Mutating an antibody Fv against EthD

The target is the ethyl tert-butyl ether degradation protein EthD, from the Terrabacteria group, and the sequence used may be one domain of it: MYRLTVLYPPPVDPDHFRTYYEEKHLPLARRLPNLRAMTYSLAVTGLARESPYFAIWAADFESAEVMQEALDSAVGRQLTADVPNYATGGALILHYPLHND

The starting design is an antibody Fv, made of a VH and a VL chain: VH: DVQLQESGPSLVKPSQTLSLTCSVTGDISDFRYWSWIRKFPGNRLEYMGFVTSRGAPLYNPSLKSRISITRDTSKNQYYLDLNSVTTEDTATYYCANLQLGYWGQGTLVTVSA VL: DIVLTQSPATLSVTPGNSVSLSCRASQSVFFALHWYQQKSHESPRLLIKYADERVSGIPSRFSGSGSGTDFTLSINSVETEDFGMYFCQQAFYIPFTFGGGTKLEIK

In silico complex, binder last:
């Protein structure tokens, strides 16, 4: 399994982020081709110190190649274009293989 | 059918505040970011910042101590204030919505003694 | 901030010939790159949005390509009305940023 993760630093308008993200962005994200799982949180808390991130999103794909095909799809392009409509604090985008124990 | 129009002085003296107004007409239902951009002599474009529909600003760090962008929703107007100007602030100023590709006509502001 | 590097700075061309303009981003902006034309005494005019989507009313001789960090604007059979400045703009990371521009001039 291969994971794509997006970490969102605090936006200038958190209420807009929450509303837009859940009502507009996430419905589009659920349409990514070959998506195996998707999770998110808008309540990210630091364990020992204040979290530098406001929100987190993660999606699982069968492989890095499948993830890239999803990002290159029509839905993937629309999703990428939509990020600036809510993420004024930017986005840190990470991808990595998962190892189950 | 959206139109943006800048208005304000064309000449400002050093150390003064440059104040511009953007008037917006047409369907603004999709506007999120109410931006100001300037073009220096020599064609360099600089994104100055924006204000959101809720009044939350984000400014270019190079300007953040001098710049204020505010909005009046009752008049469909938003404003640029740039404090303590120098001759290096001489530029053509545009109001714009970069997400939707709308630009005003631009207004040349010269900073000169 | 994302730095966009446009090359060449100046491009001289005889009308009827074709040209390509380059824009390189300091980090990936995915497909979120726009191309503008600006003629003397005019505001910027959006030609191509999201790397390859021609805006309605823009002549078909304009096309865009690329993704990630490398982007190209192509003009097939340049016409005299095409001379002026061309800017790229990234539209993913706020604040949005612009390239330094390419001047297209008559040879």

The site on EthD includes loop residues V12 and D13, with D15 and H16 in the adjoining helix. It also covers a helical stretch bearing R77, T80, A81, V83, P84, N85 and Y86, the loop residues A87, T88 and A91, and I93 on a strand. Binder residues are labelled VH or VL and numbered sequentially along each chain, so the numbers may differ from standard antibody schemes. Unlabelled residues belong to the target.

Every structure and effect described here is computed, and none has been measured. Each step mutates the best design so far, called the template, and is compared with it.

The first step is VH Y33D, in CDR-H1. The tyrosine lies against P84 and T88 and hydrogen bonds to the backbone of P84. After VH Y33D, the predicted affinity for the target is much lower. The variant cannot be placed reliably on EthD, so its contacts are unknown. Aspartate is probably too short to reach the same backbone, and it brings a charge where a ring covered the surface. The starting design remains the template.

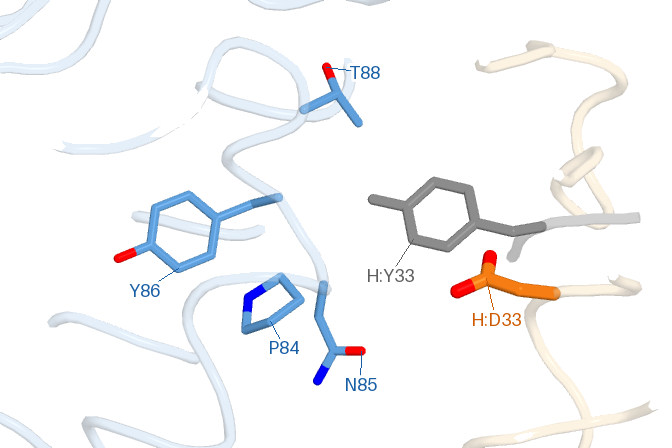
VH Y33D is shown near P84, N85, Y86 and T88, with the old side chain gray, the new one orange and target residues blue, as in all the close-ups. Each close-up shows one of several predicted models, with close polar atoms joined by dashes; the text goes by what most predictions agree on, which may be fewer bonds.

The next step pairs VH F50V, in CDR-H2, with VL F92W, in CDR-L3. VH F50 rests on T88, while VL F92 sits against T80, V83 and I93. Where both mutations are made, the binder's modelled affinity falls steeply, and no dependable binding mode emerges. Valine may leave a gap and tryptophan may crowd its neighbours, but this step cannot divide the blame. Neither is kept.

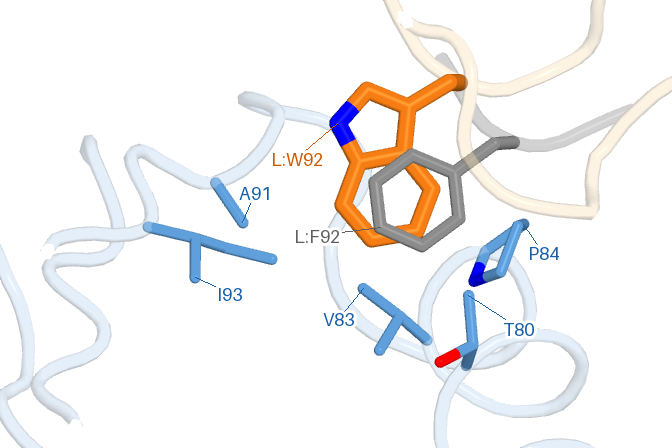
VL F92W is shown with target residues T80, V83, P84, A91 and I93.

VL F96Q changes a CDR-L3 phenylalanine that lies against P84. If it goes ahead, the template is predicted to be the better binder. Glutamine only grazes P84, and a new contact between VH R54 and D13 does not make up the difference. Aromatic rings stack well on proline, and a flexible polar side chain is probably a poor substitute. The phenylalanine stays.

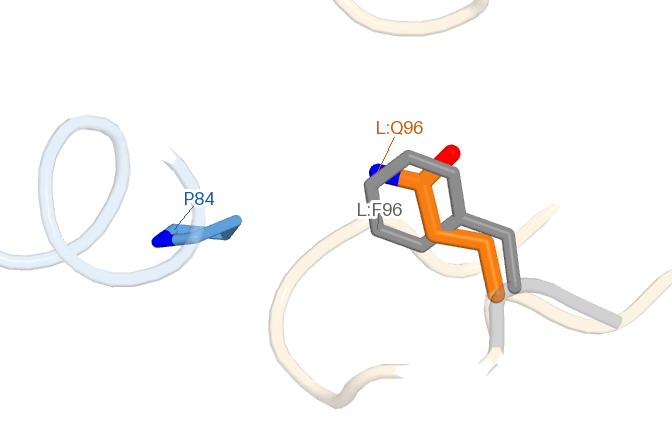
VL F96Q is shown beside target residue P84.

VL F96M tries methionine in place of the same ring on P84. This mutation is likely a setback for binding, and it is dropped. Like glutamine, methionine hardly reaches the proline. Since a polar and a nonpolar replacement both fall short, the shape of the ring seems to matter in this template, beyond its hydrophobicity.

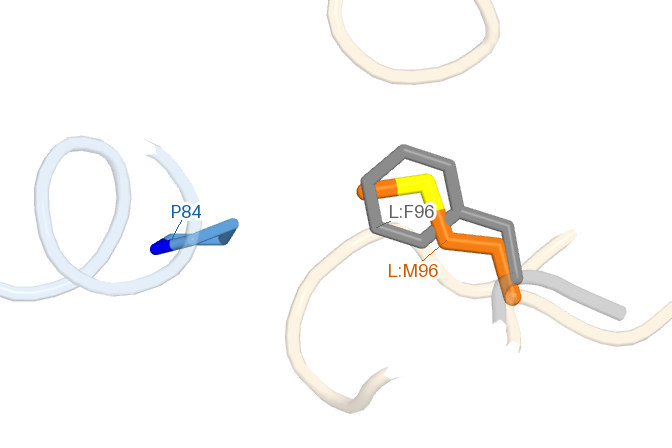
VL F96M is shown beside target residue P84.

VH L58M alters a CDR-H2 leucine in contact with V12. For this variant, we'd expect binding on par with the template's. Methionine keeps the contact with V12, which suggests that either nonpolar side chain can serve here. A salt bridge also appears elsewhere, between VL E53 and R77, with no evident benefit. The template keeps its leucine.

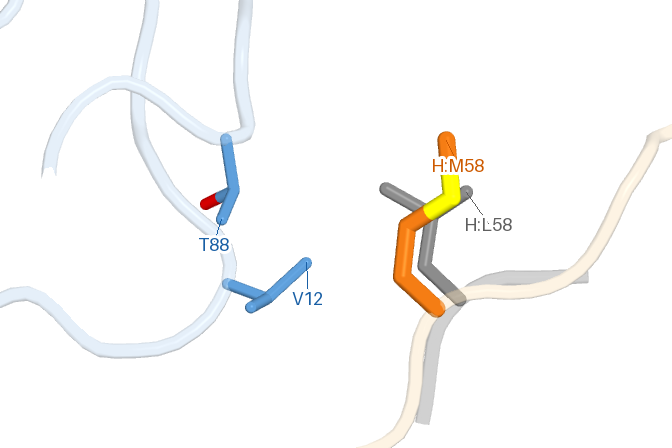
VH L58M is shown with target residues V12 and T88.

VL I94Y replaces a CDR-L3 isoleucine that leans on T88. After this mutation, the computed affinity is higher. The tyrosine still covers T88, and it also lies against P84 and hydrogen bonds to that residue's backbone. A ring with a polar tip can bury surface and satisfy a backbone carbonyl at once, which plausibly explains the gain. Other contacts shift too: VH F50 picks up V12 and VL F92 picks up P84, while VL F96 lets go of P84 and VL F31 of D72. This variant becomes the template.

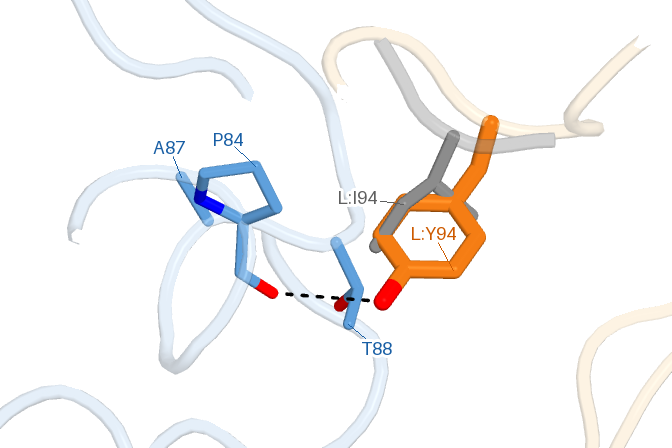
VL I94Y is shown with target residues P84, A87 and T88.

VL A91G removes the methyl group from a CDR-L3 alanine that only brushes P84. Where it is made, the predicted affinity is essentially preserved. Glycine is just as marginal a contact, so the methyl group appears to contribute little here. The mutation is not adopted at this step.

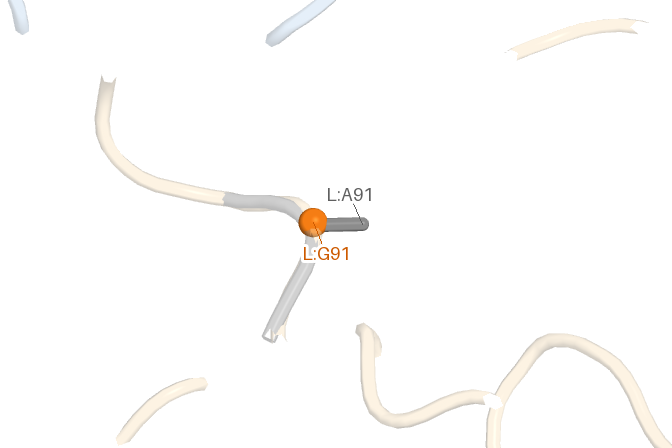
VL A91G is shown in close-up, with no target residue near enough to be drawn.

VL F92Y adds a hydroxyl to the ring that now sits among T80, V83, P84 and I93. If it goes ahead, the template is expected to be by far the better binder. The variant has no trustworthy placement on the target. One possible reason is that this largely nonpolar patch offers neither room nor a partner for the hydroxyl. A close fit would also agree with the earlier result for the pair containing tryptophan. VL F92 is retained.

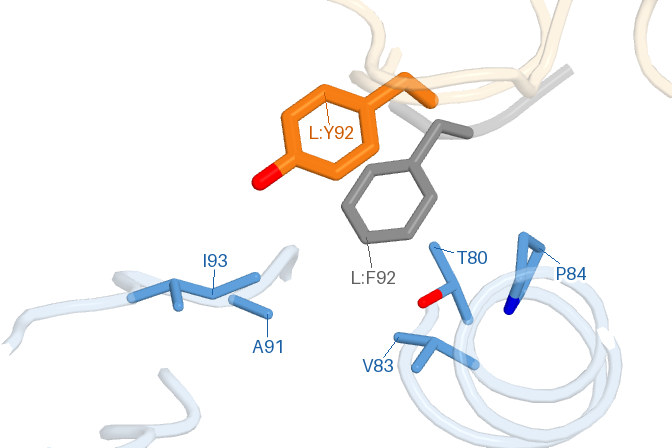
VL F92Y, laid onto the earlier design's pose, is shown with T80, V83, P84, A91 and I93.

VL F31D changes a CDR-L1 phenylalanine that rests against R77. It is likely a major setback for binding, and it is discarded. The way the variant sits on EthD is too uncertain to assign contacts. An acid beside an arginine can look attractive, but an exposed charge pair must compete with water. The ring probably offers more, since it can lie along the arginine side chain and shield it.

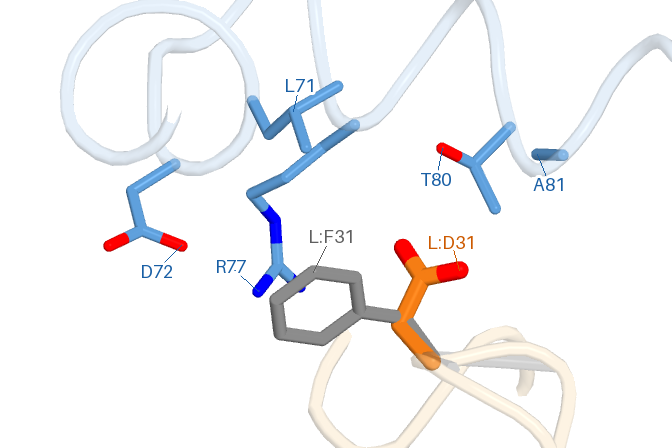
VL F31D, laid onto the earlier design's pose, is shown with L71, D72, R77, T80 and A81.

VH F50N replaces the ring that now spans V12 and T88. For this variant, we'd expect binding to be far weaker than the template's. Asparagine makes no consistent contact with the target. Elsewhere, VH R32 loses its packing against H16, while VH Q99 gains a hydrogen bond to N85. A large side chain seems necessary to reach across this part of the site, which may also have counted against the earlier valine. The template is unchanged.

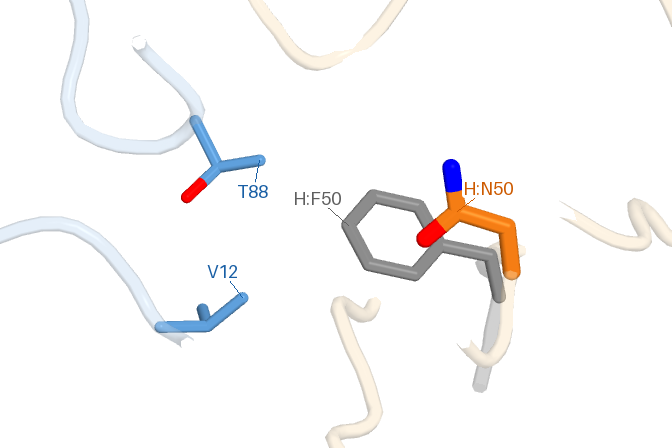
VH F50N is shown with target residues V12 and T88.

VL Y93F takes the hydroxyl off a CDR-L3 tyrosine that only skims the target's A91. After this mutation, the predicted affinity is about the same. Phenylalanine makes the same faint contact, so the hydroxyl appears to do little at the interface. The tyrosine stays.

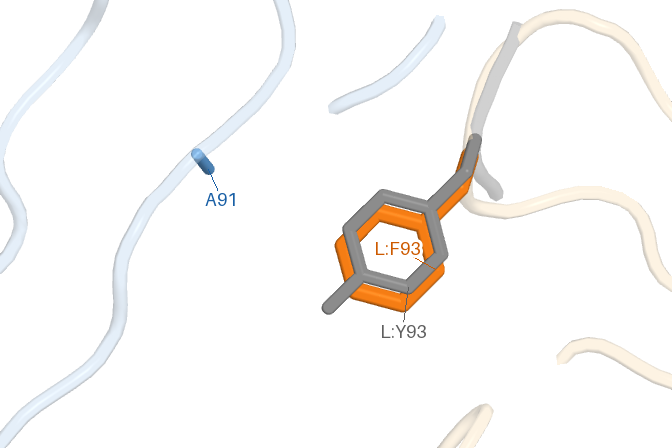
VL Y93F is shown beside target residue A91.

The next step combines VL F92S with VL Y93F, changing both the ring set against T80, V83, P84 and I93 and its lightly engaged neighbour. Where these are made, the modelled affinity drops sharply, and the complex has no reliable arrangement. Because VL Y93F alone has little effect on this template, the serine is the probable cause. It is presumably too small and polar to cover the patch. The pair is rejected.

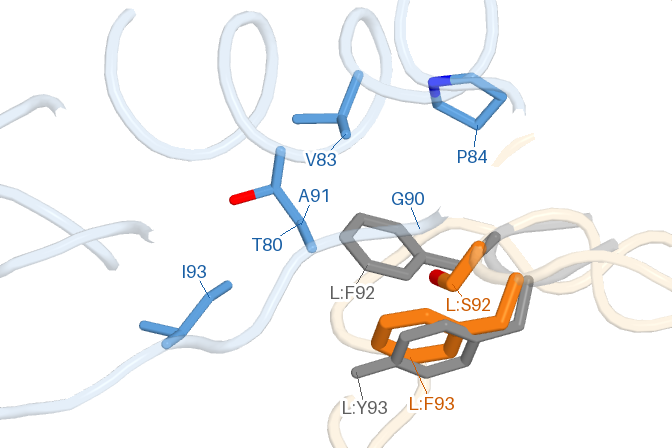
VL F92S and VL Y93F are shown with T80, V83, P84, G90, A91 and I93.

VL D52N removes the charge from a CDR-L2 aspartate that forms a salt bridge with R77. If it goes ahead, the template is predicted to be roughly matched as a binder. Asparagine hydrogen bonds to the same arginine, suggesting that a neutral polar partner is enough. With no clear gain, the aspartate is kept.

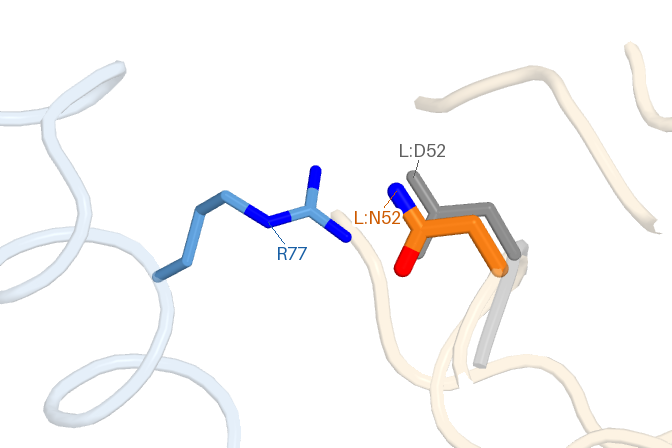
VL D52N is shown beside target residue R77.

VH Y33K and VH T52I are then made together. In the current template, VH Y33 lies against N85 and T88 and hydrogen bonds to the backbone of N85, while VH T52, in CDR-H2, just brushes V12 and D13. The pair is likely a setback for binding. Lysine makes only glancing contact with P84 and N85, and isoleucine with D13. VH R32 also loses its packing on H16, and VH A56 on V12. Losing the tyrosine's ring and hydrogen bond would fit the result for VH Y33D, but the isoleucine may share the responsibility. Neither is carried forward.

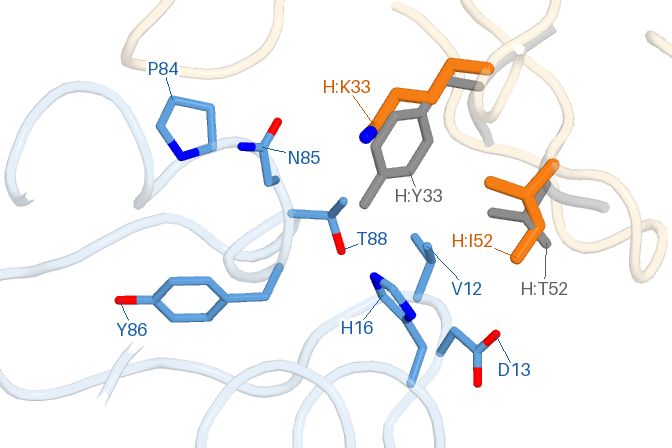
VH Y33K and VH T52I are shown with V12, D13, H16, P84, N85, Y86 and T88.

VH R32Y changes a CDR-H1 arginine that lies against H16 and hydrogen bonds to it. For this variant, we'd expect binding to be stronger than the template's. Tyrosine keeps the packing against H16 and makes its hydrogen bond to D13 instead, although VH L58 loses a contact with T88. The more rigid ring may suit the histidine better than a flexible arginine does, while holding its hydroxyl toward the aspartate. This variant is the new template.

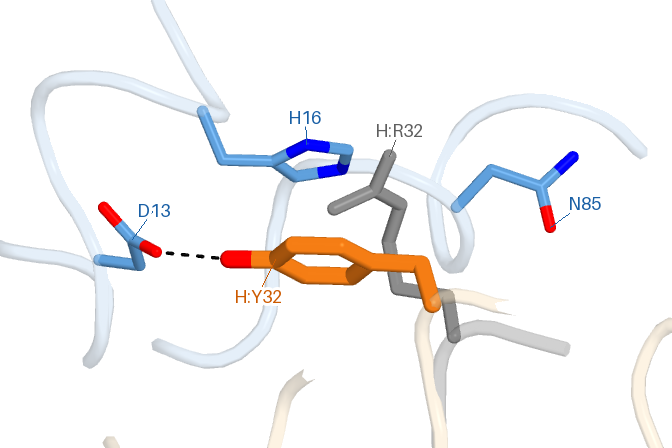
VH R32Y is shown with target residues D13, H16 and N85.

The next step combines VL A32V, in CDR-L1, with VL A91G. VL A32 has no lasting contact with the target, and VL A91 only brushes P84. After both mutations, the predicted affinity is higher. The valine lightly touches T80 and A81, and the glycine remains at the fringe of P84. The clearer change is next door, where VL F31 now also lies against T80 and A81, so the pair may help settle that ring onto the helix. VL A91G alone made little difference in an earlier template, which hints at the valine, but valine is not tested alone and the two may cooperate. Both enter the template.

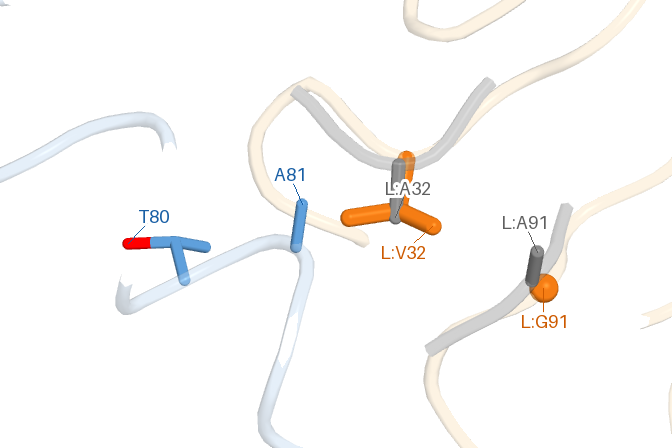
VL A32V and VL A91G are shown with target residues T80 and A81.

VL F31E replaces the ring that now covers R77, T80 and A81. Where it is made, the computed affinity falls. Glutamate stays against R77, without a salt bridge, and gives up T80 and A81. The other side of the interface shifts as well: VH Y32 loses D13 and H16, VH R54 loses its salt bridge to D13, and VH F31 moves against H16, T19 and Y20. As with aspartate, an acid seems unable to replace the ring's broad contact. The mutation is not kept.

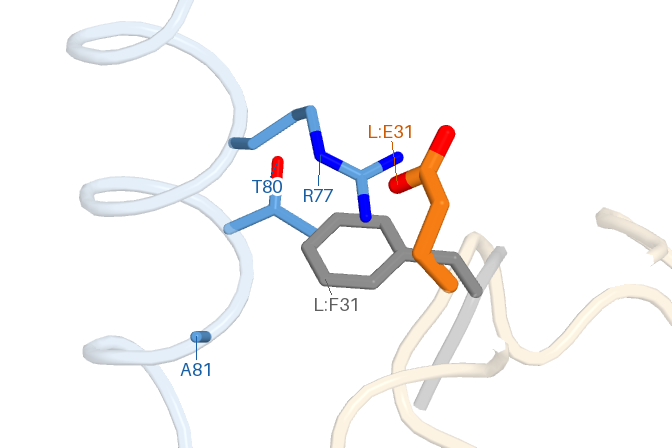
VL F31E is shown with target residues R77, T80 and A81.

The best design overall carries VH R32Y with VL A32V, A91G and I94Y. It is predicted to bind far better than the starting design, and its interface is modelled with confidence. Its sequence is: VH: DVQLQESGPSLVKPSQTLSLTCSVTGDISDFYYWSWIRKFPGNRLEYMGFVTSRGAPLYNPSLKSRISITRDTSKNQYYLDLNSVTTEDTATYYCANLQLGYWGQGTLVTVSA VL: DIVLTQSPATLSVTPGNSVSLSCRASQSVFFVLHWYQQKSHESPRLLIKYADERVSGIPSRFSGSGSGTDFTLSINSVETEDFGMYFCQQGFYYPFTFGGGTKLEIK

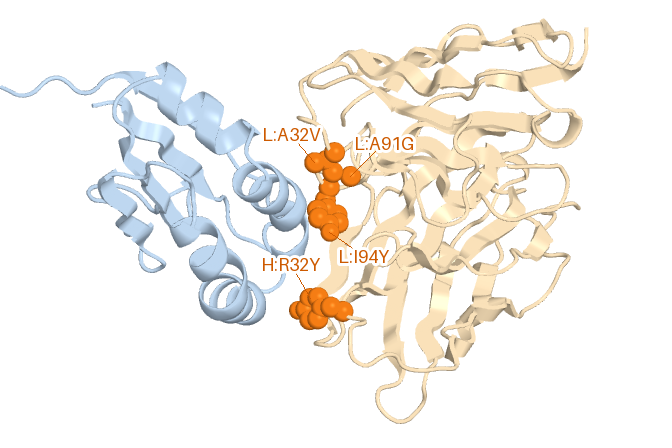
The final complex is shown with the target pale blue, the binder pale orange and the side chains that differ from the start as orange spheres.

For this target, the predictions favor a surface rich in aromatic rings. Tyrosines suit the places where a ring can pack while its hydroxyl finds a partner: VH Y32 on H16 and bonded to D13, VH Y33 on N85 and T88 and bonded to the N85 backbone, and VL Y94 on P84 and T88 and bonded to the P84 backbone. Phenylalanine is favored at VH 50, across V12 and T88, at VL 31, along R77, T80 and A81, and at VL 92, against T80, V83 and P84. Valine at VL 32 is favored together with glycine at VL 91. The salt bridges from VH R54 to D13 and D15, and the packing of VH A56, VL F30 and VL Y50, are also part of the final interface, though no step tests them.

The predictions leave some freedom: leucine or methionine at VH 58, aspartate or asparagine at VL 52, and tyrosine or phenylalanine at VL 93. They argue against trading the contacting rings for small, flexible or charged side chains, including at VL 96 in the starting design. They also argue against an acid at VL 31, despite the nearby R77, and against even an added hydroxyl at VL 92.